Client: The target is a DUF1292 domain-containing protein from Ligilactobacillus: MSENIFFNPGDSIASDFDFNKAYVSAQIYRHKAEKPVLIVQEKDGRPYFIFDEDAAIEQETDEAKKFSVIKKI

The starting antibody Fv has heavy (HC) and light (LC) chains, each numbered sequentially: VH: QITLKESGPTLVKPTQTLTLTCTFSGFSLSTDGLEVSWIRQPPGKALEWLASIDYDDEKFYNPSLKSRLTVTKDTSKNQVVLTMTNMDPVDTATYYCARVGFVNADYWGQGTLVTVSS VL: DIQMTQSPSSLSTSVGDRVTITCRASQDVFKLVAWYQQKPGKAPKLLIYDASKLQSGVASRFSGSGSGTDFTFTISSLQPEDVATYFCQQNHSPEGTFGQGTKLEIK

The predicted pose of the binder on its target:
């Protein structure tokens, strides 16, 4: 099953509509932070967001949105 | 021009350790977003990913083979090295290294056939 | 531990025909699917990435579609130089699982 997770979009490290650009941003952040990051998407056609795993929110709220984890790096 | 080339022994006896070197040019493994992967293909069979190493020295291994694999790099020499222990005749395959750009293997070496037999 | 089931395993058809090959993922891989062409004795060549995006330098008769678990690769009009084995690959998980391949021949 694909993983579903909640984040506040305002807590994102970066975002981009292009997966390749999002992937590079995620790798740069992970290198500097030396910890894993998630590339997530709300649904097809929406931007990719990059989050630190620790930014996850336990429940959906007005500010938090549900994302699918596209890739963990 | 981007090229990769595999080198190492072509004949290995069962239980021995295989060491393969990927030497590449036209890119550096210090460039963000790039990885080098090792992939093998037994004669007439599907490709099987073995291991990858990225520009920030993160390493990834096929879980079914993880205990037998080690991947390292030497960025100054443009080399990636794969070590696979306890070789068996079922490990006979063509071994490729490939550059991975943005998750896709966009440039491949020509491959090297490694035969494991007594 | 994502499996990619490719079909058909082989296909024989005529120059000019439309060719369709499918892959099914054992779980959702979103759009992270690539298609490769491998000619005998050669390394694979990347044709399609992100399910539907054409790699630079690849002929426009090649295309891909799909998302989630079901993916399709198409050659709109088969050419003699397209005789090869074609593989799908998922890139959602680190193991990057390949399909078993489809051997394409000309009648």
């Amino acid at each position: 099953m694909s993983e579903n997770i909640f984040f506040n979009p305002g807590d994102s490290i970066a975002s981009d509509f292009d997966f390749n650009k999002a992937y590079v941003s995620a790798q740069i952040y992970r290198h500097k932070a030396e910890k894993p990051v998630l590339i997530v998407q709300e649904k097809d056609g929406r931007p990719y967001f990059i989050f630190d795993e620790d930014a996850a929110i336990e429940q959906e709220t007005d500010e938090a949105k549900k994302f699918s984890v596209i890739k963990k790096i | 021009q981007i090229t990769l080339k595999e080198s190492g022994p072509t004949l290995v006896k069962p239980t021995q350790t295989l060491t393969l070197t990927c030497t590449f040019s036209g890119f550096s493994l210090s460039t963000d977003g790039l990885e080098v992967s090792w992939i093998r293909q037994p004669p007439g069979k599907a490709l099987e990913w073995l291991a990858s190493i990225d520009y920030d020295d993160e390493k990834f291994y096929n879980p079914s083979l993880k205990s037998r694999l080690t991947v390292t790099k030497d960025t100054s020499k443009n080399q990636v090295v794969l070590t696979m222990t306890n070789m068996d005749p079922v490990d006979t395959a063509t071994y490729y290294c490939a550059r991975v750009g943005f998750v896709n293997a966009d440039y491949w070496g020509q491959g090297t056939l490694v035969t494991v037999s007594s | 531990d994502i499996q990619m089931t490719q079909s058909p395993s082989s296909l024989s058809t005529s120059v000019g025909d439309r060719v369709t090959i499918t892959c099914r993922a054992s779980q959702d891989v979103f759009k992270l699917v690539a298609w490769y062409q491998q000619k005998p004795g050669k390394a694979p060549k990347l044709l399609i990435y992100d399910a539907s995006k054409l790699q630079s330098g690849v002929a426009s008769r090649f295309s891909g579609s799909g998302s989630g678990t079901d993916f399709t690769f198409t050659i709109s009009s088969l050419q003699p130089e397209d005789v090869a084995t074609y593989f799908c690959q998922q890139n959602h998980s680190p193991e990057g699982t390949f399909g078993q391949g489809t051997k394409l021949e000309i009648k």

Consultant: Every structure here, like every gain, loss or tie, is computed rather than measured.

Client: What does LC F30I do? The phenylalanine rests against target S68 and I70.

Consultant: This mutant comes out behind the starting design in the prediction. It cannot be placed reliably on the target, so its contacts are unknown. A branched side chain may cover that strand less well than a flat ring.

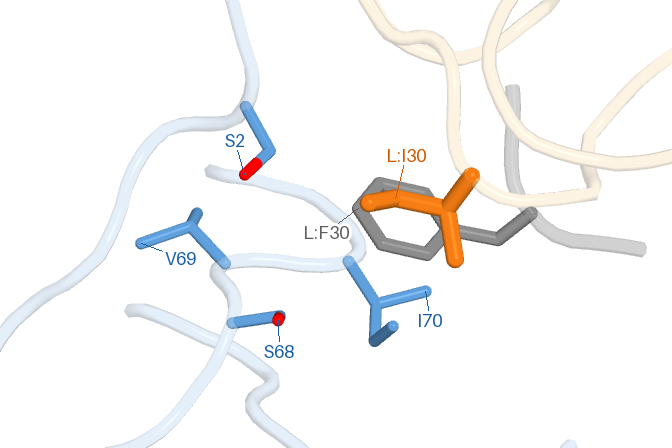
LC F30I near target S68 and I70, with the old side chain gray, the new one orange and target residues blue. Only one of the repeated predictions is pictured each time, with dashes for its possible hydrogen bonds; the text follows the consensus of the predictions, so the two can differ.

Client: How about HC G33D with LC F30M? The glycine's backbone hydrogen-bonds to target Q27, and the ring lies on target S68 and I70.

Consultant: The calculation strongly disfavors the pair and gives no dependable binding geometry. Aspartate might crowd the target helix, or methionine might replace the ring poorly. The starting design remains the incumbent.

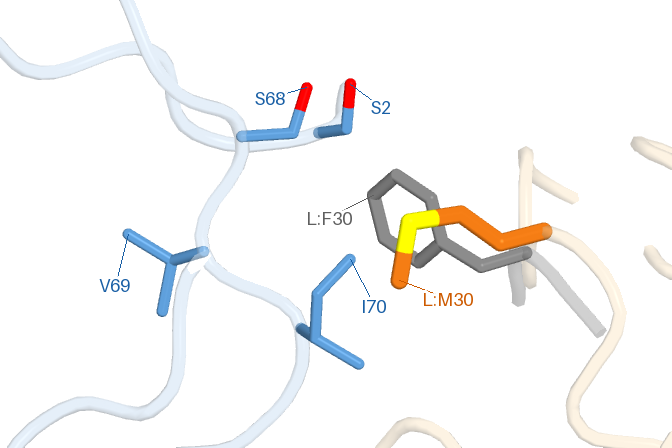
LC F30M, overlaid on the incumbent's pose, near target S68 and I70.

Client: Take HC F102V with LC P94D. The phenylalanine contacts target N20 and V24, while the proline has no consistent partner.

Consultant: This mutant is predicted to bind better and becomes the incumbent. Valine meets target N20 and Y23, and aspartate grazes target K71. HC D32, E35 and Y55 each lose a contact. A closer fit to the helix or attraction to the lysine could outweigh those losses, but neither mutation can be credited alone.

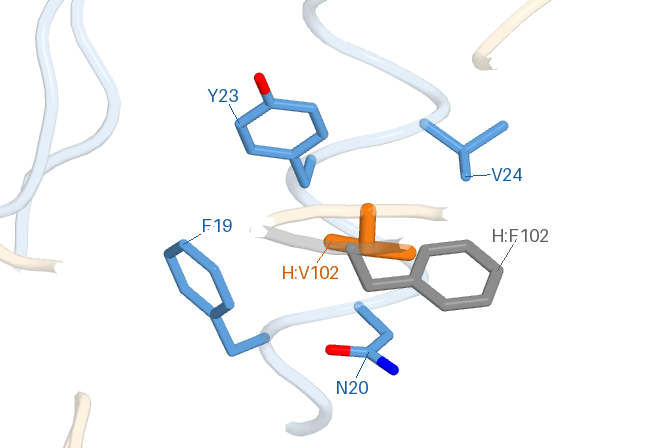
HC F102V beside target N20, Y23 and V24.

Client: With that valine against target N20 and Y23, what about HC V102M?

Consultant: It is disfavored by the calculation. Methionine keeps target N20 but loses Y23, although HC D32 and E35 gain contacts. The compact valine probably sits better against the tyrosine.

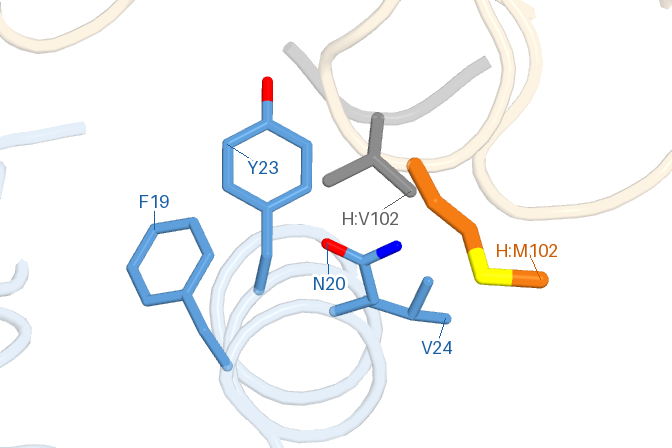
HC V102M beside target N20 and Y23.

Client: And LC Y49F, at a framework tyrosine that leans on target N20?

Consultant: The prediction is essentially level, so the incumbent keeps tyrosine. Phenylalanine touches the same asparagine, suggesting that the hydroxyl adds little.

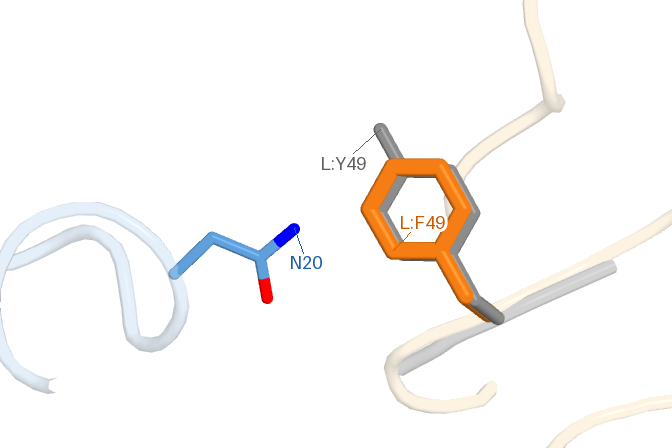
LC Y49F next to target N20.

Client: LC H92 lies against target I70 and hydrogen-bonds to its backbone. What happens with LC H92S?

Consultant: It is predicted to bind far worse, and its position on the target is uncertain. Serine can form hydrogen bonds, but may be too short to reach this one.

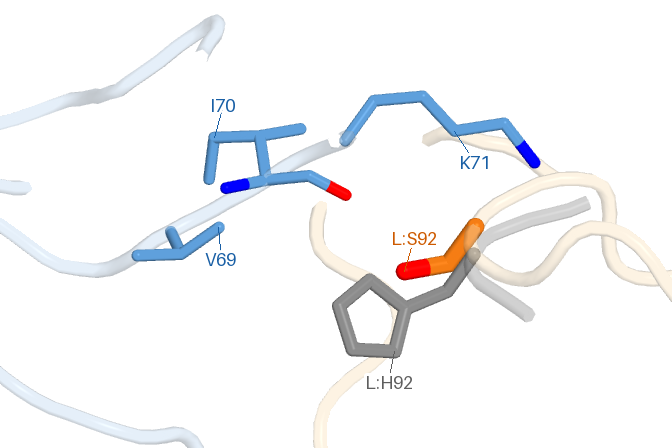
LC H92S, superimposed on the incumbent's pose, near target I70 and K71.

Client: What if LC H92I replaces that same histidine on target I70?

Consultant: That comes out far behind in the prediction, with no trustworthy placement. Isoleucine offers nonpolar bulk, which presumably cannot make up for the missing side-chain hydrogen bond.

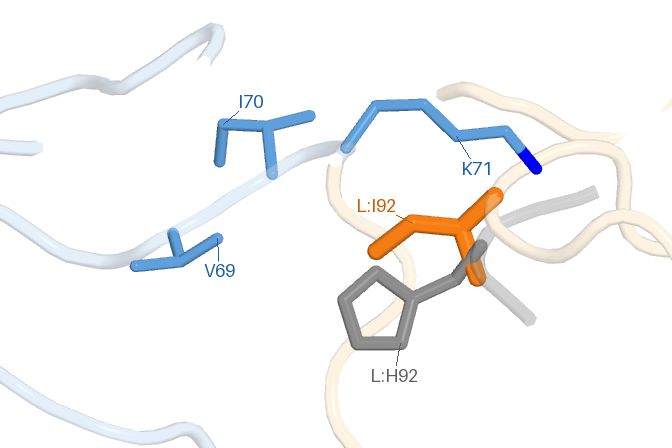
LC H92I, overlaid on the incumbent's pose, near target V69 and I70.

Client: Consider HC Y55F with HC V102I. The tyrosine only brushes target Q27 and H31, and the valine contacts target N20 and Y23.

Consultant: The calculation disfavors this combination. Phenylalanine settles against target Q27, and isoleucine keeps both of valine's partners. The contacts do not explain the decline, and either mutation could be responsible.

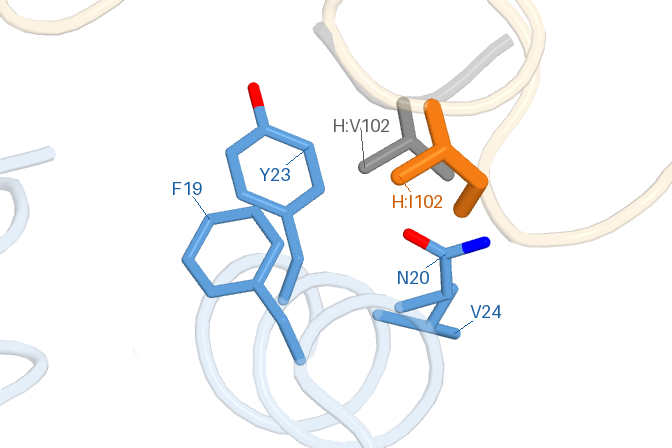
HC V102I beside target N20 and Y23.

Client: How does LC H92V fare, at the histidine bonded to the backbone of target I70?

Consultant: Much worse binding is predicted, and no reliable arrangement emerges. Valine has neither a ring nor a polar group, so it probably cannot reproduce histidine's fit to the strand.

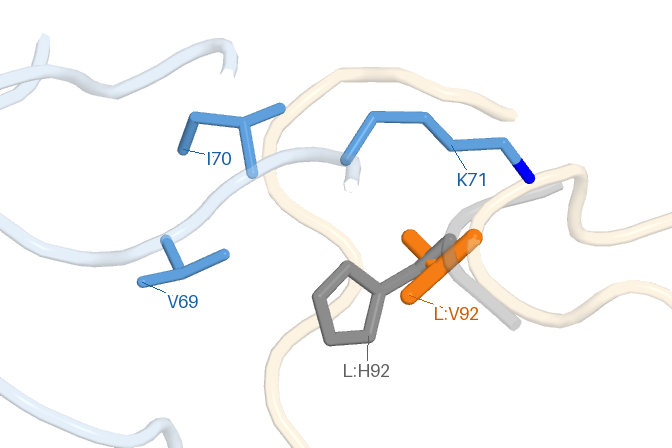
LC H92V, laid over the incumbent's pose, near target I70 and K71.

Client: What about HC D54E with HC V102W? In the incumbent, the aspartate has no stable contact, and the valine sits on target N20 and Y23.

Consultant: Together they come out behind in the prediction. Glutamate hydrogen-bonds to target Q27 and forms a salt bridge with target R30, while HC E58 loses its own bridge to that arginine. Tryptophan contacts target N20 and V24, and other contacts appear elsewhere. The salt bridge may simply have changed hands, and the large ring may suit the helix less well.

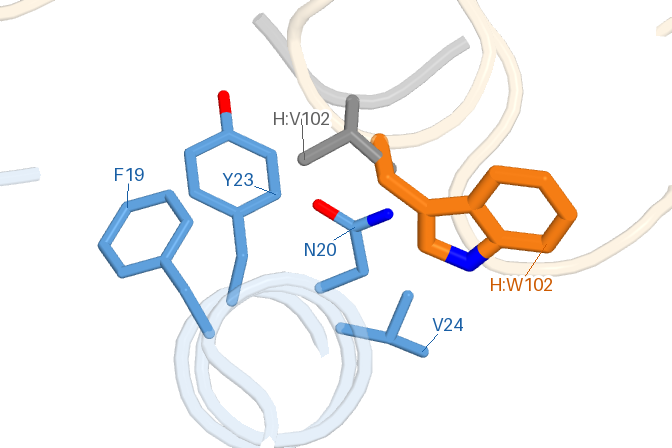
HC V102W beside target N20, Y23 and V24.

Client: And HC V102L alone, again replacing the valine on target N20 and Y23?

Consultant: The mutant is predicted to bind worse. Leucine only skims target N20, Y23 and V24, which suggests that shape matters here beyond being nonpolar.

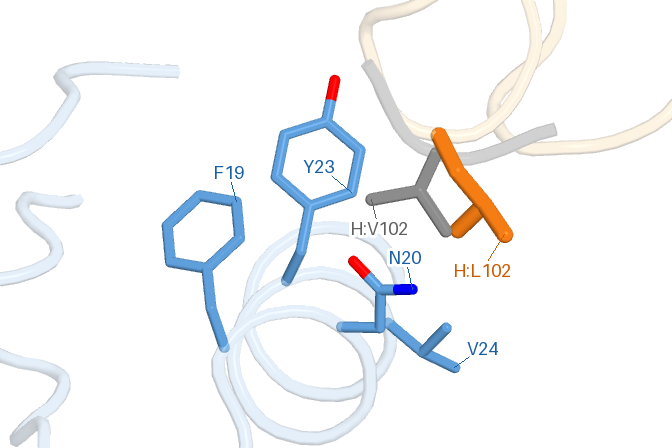
HC V102L near target N20, Y23 and V24.

Client: Suppose HC D54E is combined with LC F30I. The aspartate lacks a regular partner, while the phenylalanine now touches target S2, S68 and I70.

Consultant: That is heavily disfavored by the calculation, with a geometry too uncertain to read. LC F30I was already unfavorable alone, so losing the ring plausibly contributes.

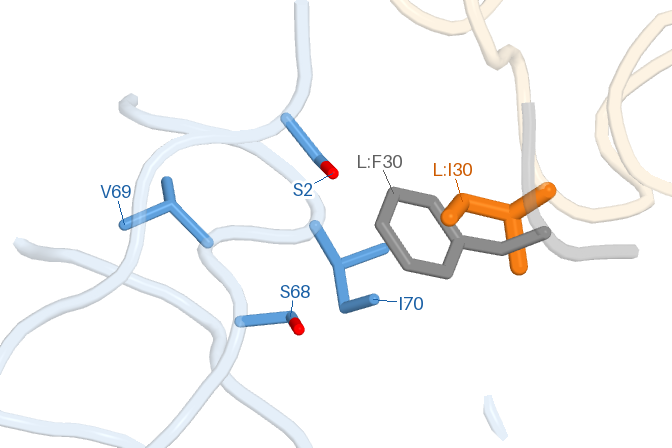
LC F30I near target S2, S68 and I70.

Client: LC L32 nestles against target F19 and I70. What does LC L32M give?

Consultant: It comes out behind in the prediction. Methionine reaches the same two residues, so the contacts offer no explanation, though its greater flexibility might carry a cost.

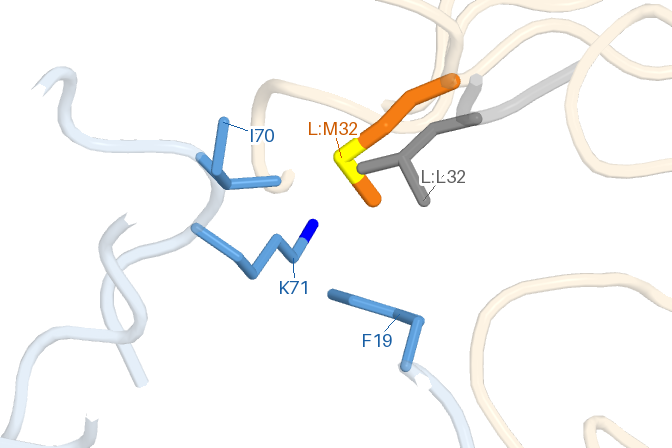
LC L32M beside target F19 and I70.

Client: What about HC D32V? That aspartate makes no persistent contact in the incumbent.

Consultant: The calculation favors it, making this mutant the incumbent. Valine lies against target Q27, I28 and H31. HC Y55 gains packing and a hydrogen bond with target Q27, and the HC V102 backbone bonds to target Y23. A nonpolar side chain is probably easier to bury against this helix than a charge.

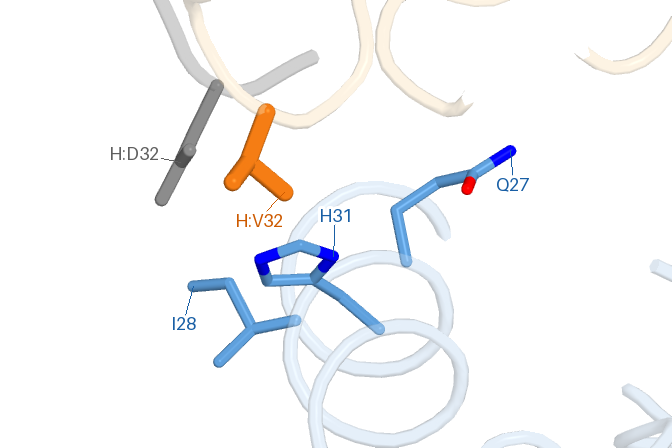
HC D32V beside target Q27, I28 and H31.

Client: And LC H92A? The histidine still touches and bonds to target I70, and its backbone now bonds to target K71.

Consultant: Alanine falls far behind in the prediction, without a credible placement. Together with the serine, isoleucine and valine results, this suggests that the site needs histidine's combination of shape and hydrogen bonding.

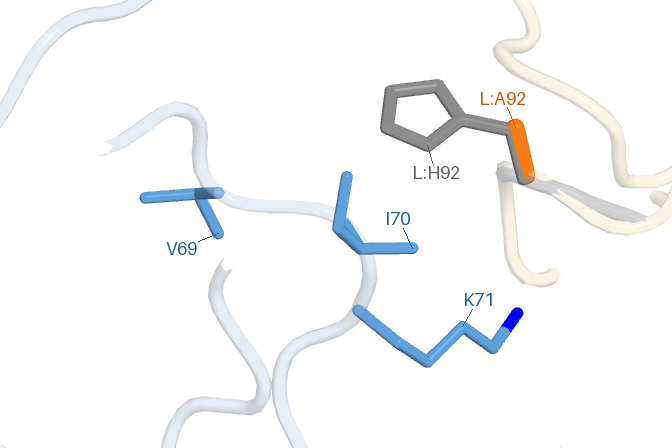
LC H92A, superimposed on the incumbent's pose, near target I70 and K71.

Client: LC D50 lightly touches target F19 and Y48. How does LC D50E compare?

Consultant: It is predicted to bind about equally well, and aspartate stays. Glutamate grazes those residues plus target N20, so the extra reach seems to achieve little.

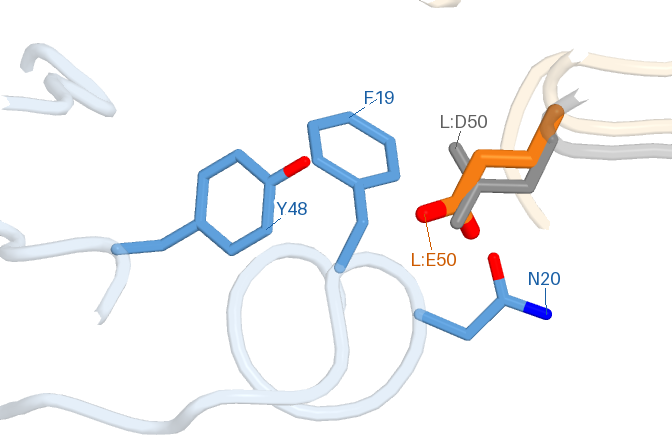
LC D50E near target F19, N20 and Y48.

Client: What happens with HC G101Y, where the glycine has no lasting contact with the target?

Consultant: This one comes out ahead in the prediction and becomes the incumbent. Tyrosine only brushes target N20 and V24. HC V32 trades target I28 and H31 for V24, and the HC G33 backbone gains a hydrogen bond to target Q27 as HC Y55 loses one. The benefit may come from the loops resettling, but the contacts leave that open.

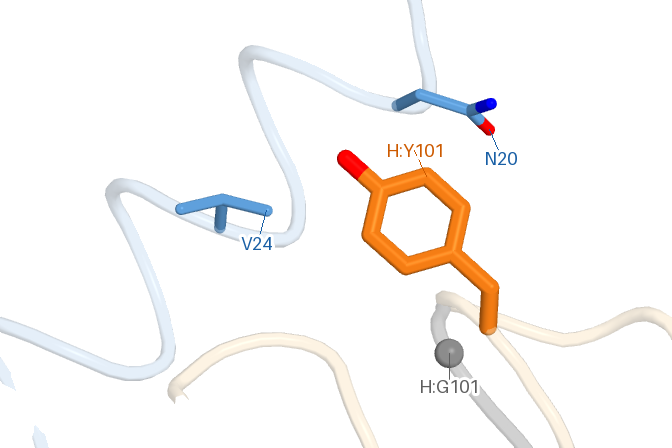
HC G101Y near target N20 and V24.

Client: How about HC D56Y with LC L32H? The aspartate forms a salt bridge with target R30 and both touches and hydrogen-bonds to target H31. The leucine contacts target F19 and I70.

Consultant: The pair is predicted to bind much worse. Tyrosine rests on target Q27 and H31 without aspartate's polar bonds, and HC V32 and Y55 lose their hold on target Q27. Histidine keeps leucine's partners. Either the lost charge or a polar ring on a nonpolar patch could be to blame.

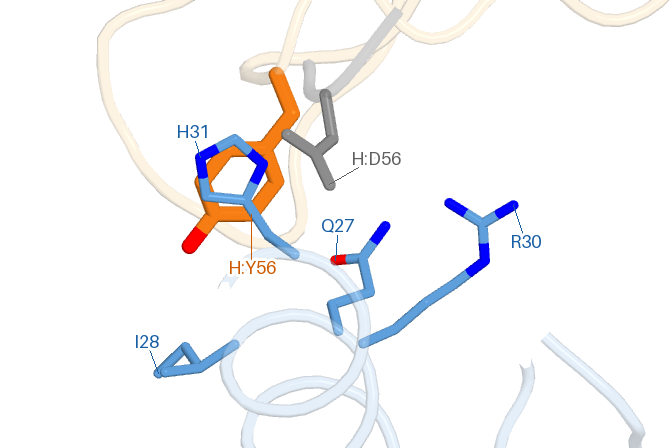
HC D56Y beside target Q27, R30 and H31.

Client: Which design is best overall?

Consultant: The one carrying HC D32V, HC G101Y, HC F102V and LC P94D. It is predicted to bind far better than the start, with moderate confidence in the modelled interface: VH: QITLKESGPTLVKPTQTLTLTCTFSGFSLSTVGLEVSWIRQPPGKALEWLASIDYDDEKFYNPSLKSRLTVTKDTSKNQVVLTMTNMDPVDTATYYCARVYVVNADYWGQGTLVTVSS VL: DIQMTQSPSSLSTSVGDRVTITCRASQDVFKLVAWYQQKPGKAPKLLIYDASKLQSGVASRFSGSGSGTDFTFTISSLQPEDVATYFCQQNHSDEGTFGQGTKLEIK

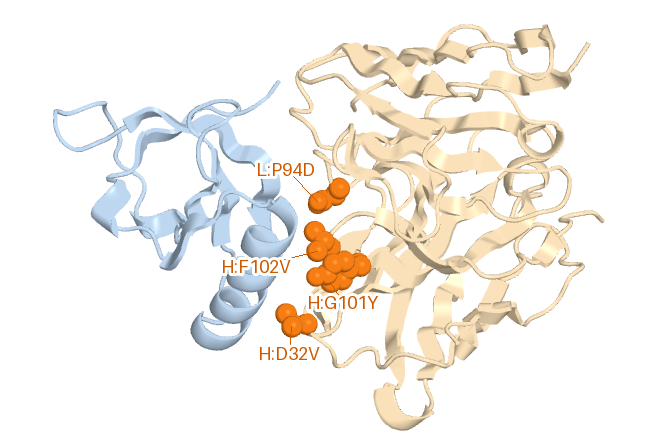
The final complex, with the target pale blue, the binder pale orange and side chains that differ from the start as orange spheres.

Client: So what does this target want from a binder?

Consultant: Around target I70 and F19, the predictions favor an aromatic ring at LC F30, leucine at LC L32 and especially the hydrogen-bonding histidine at LC H92. Complementary charges surround them in the model: LC K31, K53 and D94 pair with target D44, D18 and K71, respectively, though none was varied alone.

Along the target helix from F19 to H31, they favor compact nonpolar side chains at HC V32 and V102, with tyrosine at HC Y101. HC V103 adds packing, HC G33 and Y55 hydrogen-bond to target Q27, and the acidic HC D54 and D56 meet target R30.

The calculations argue against small or aliphatic replacements for LC H92, removing the LC F30 ring, enlarging HC V102, and combining HC D56Y with LC L32H.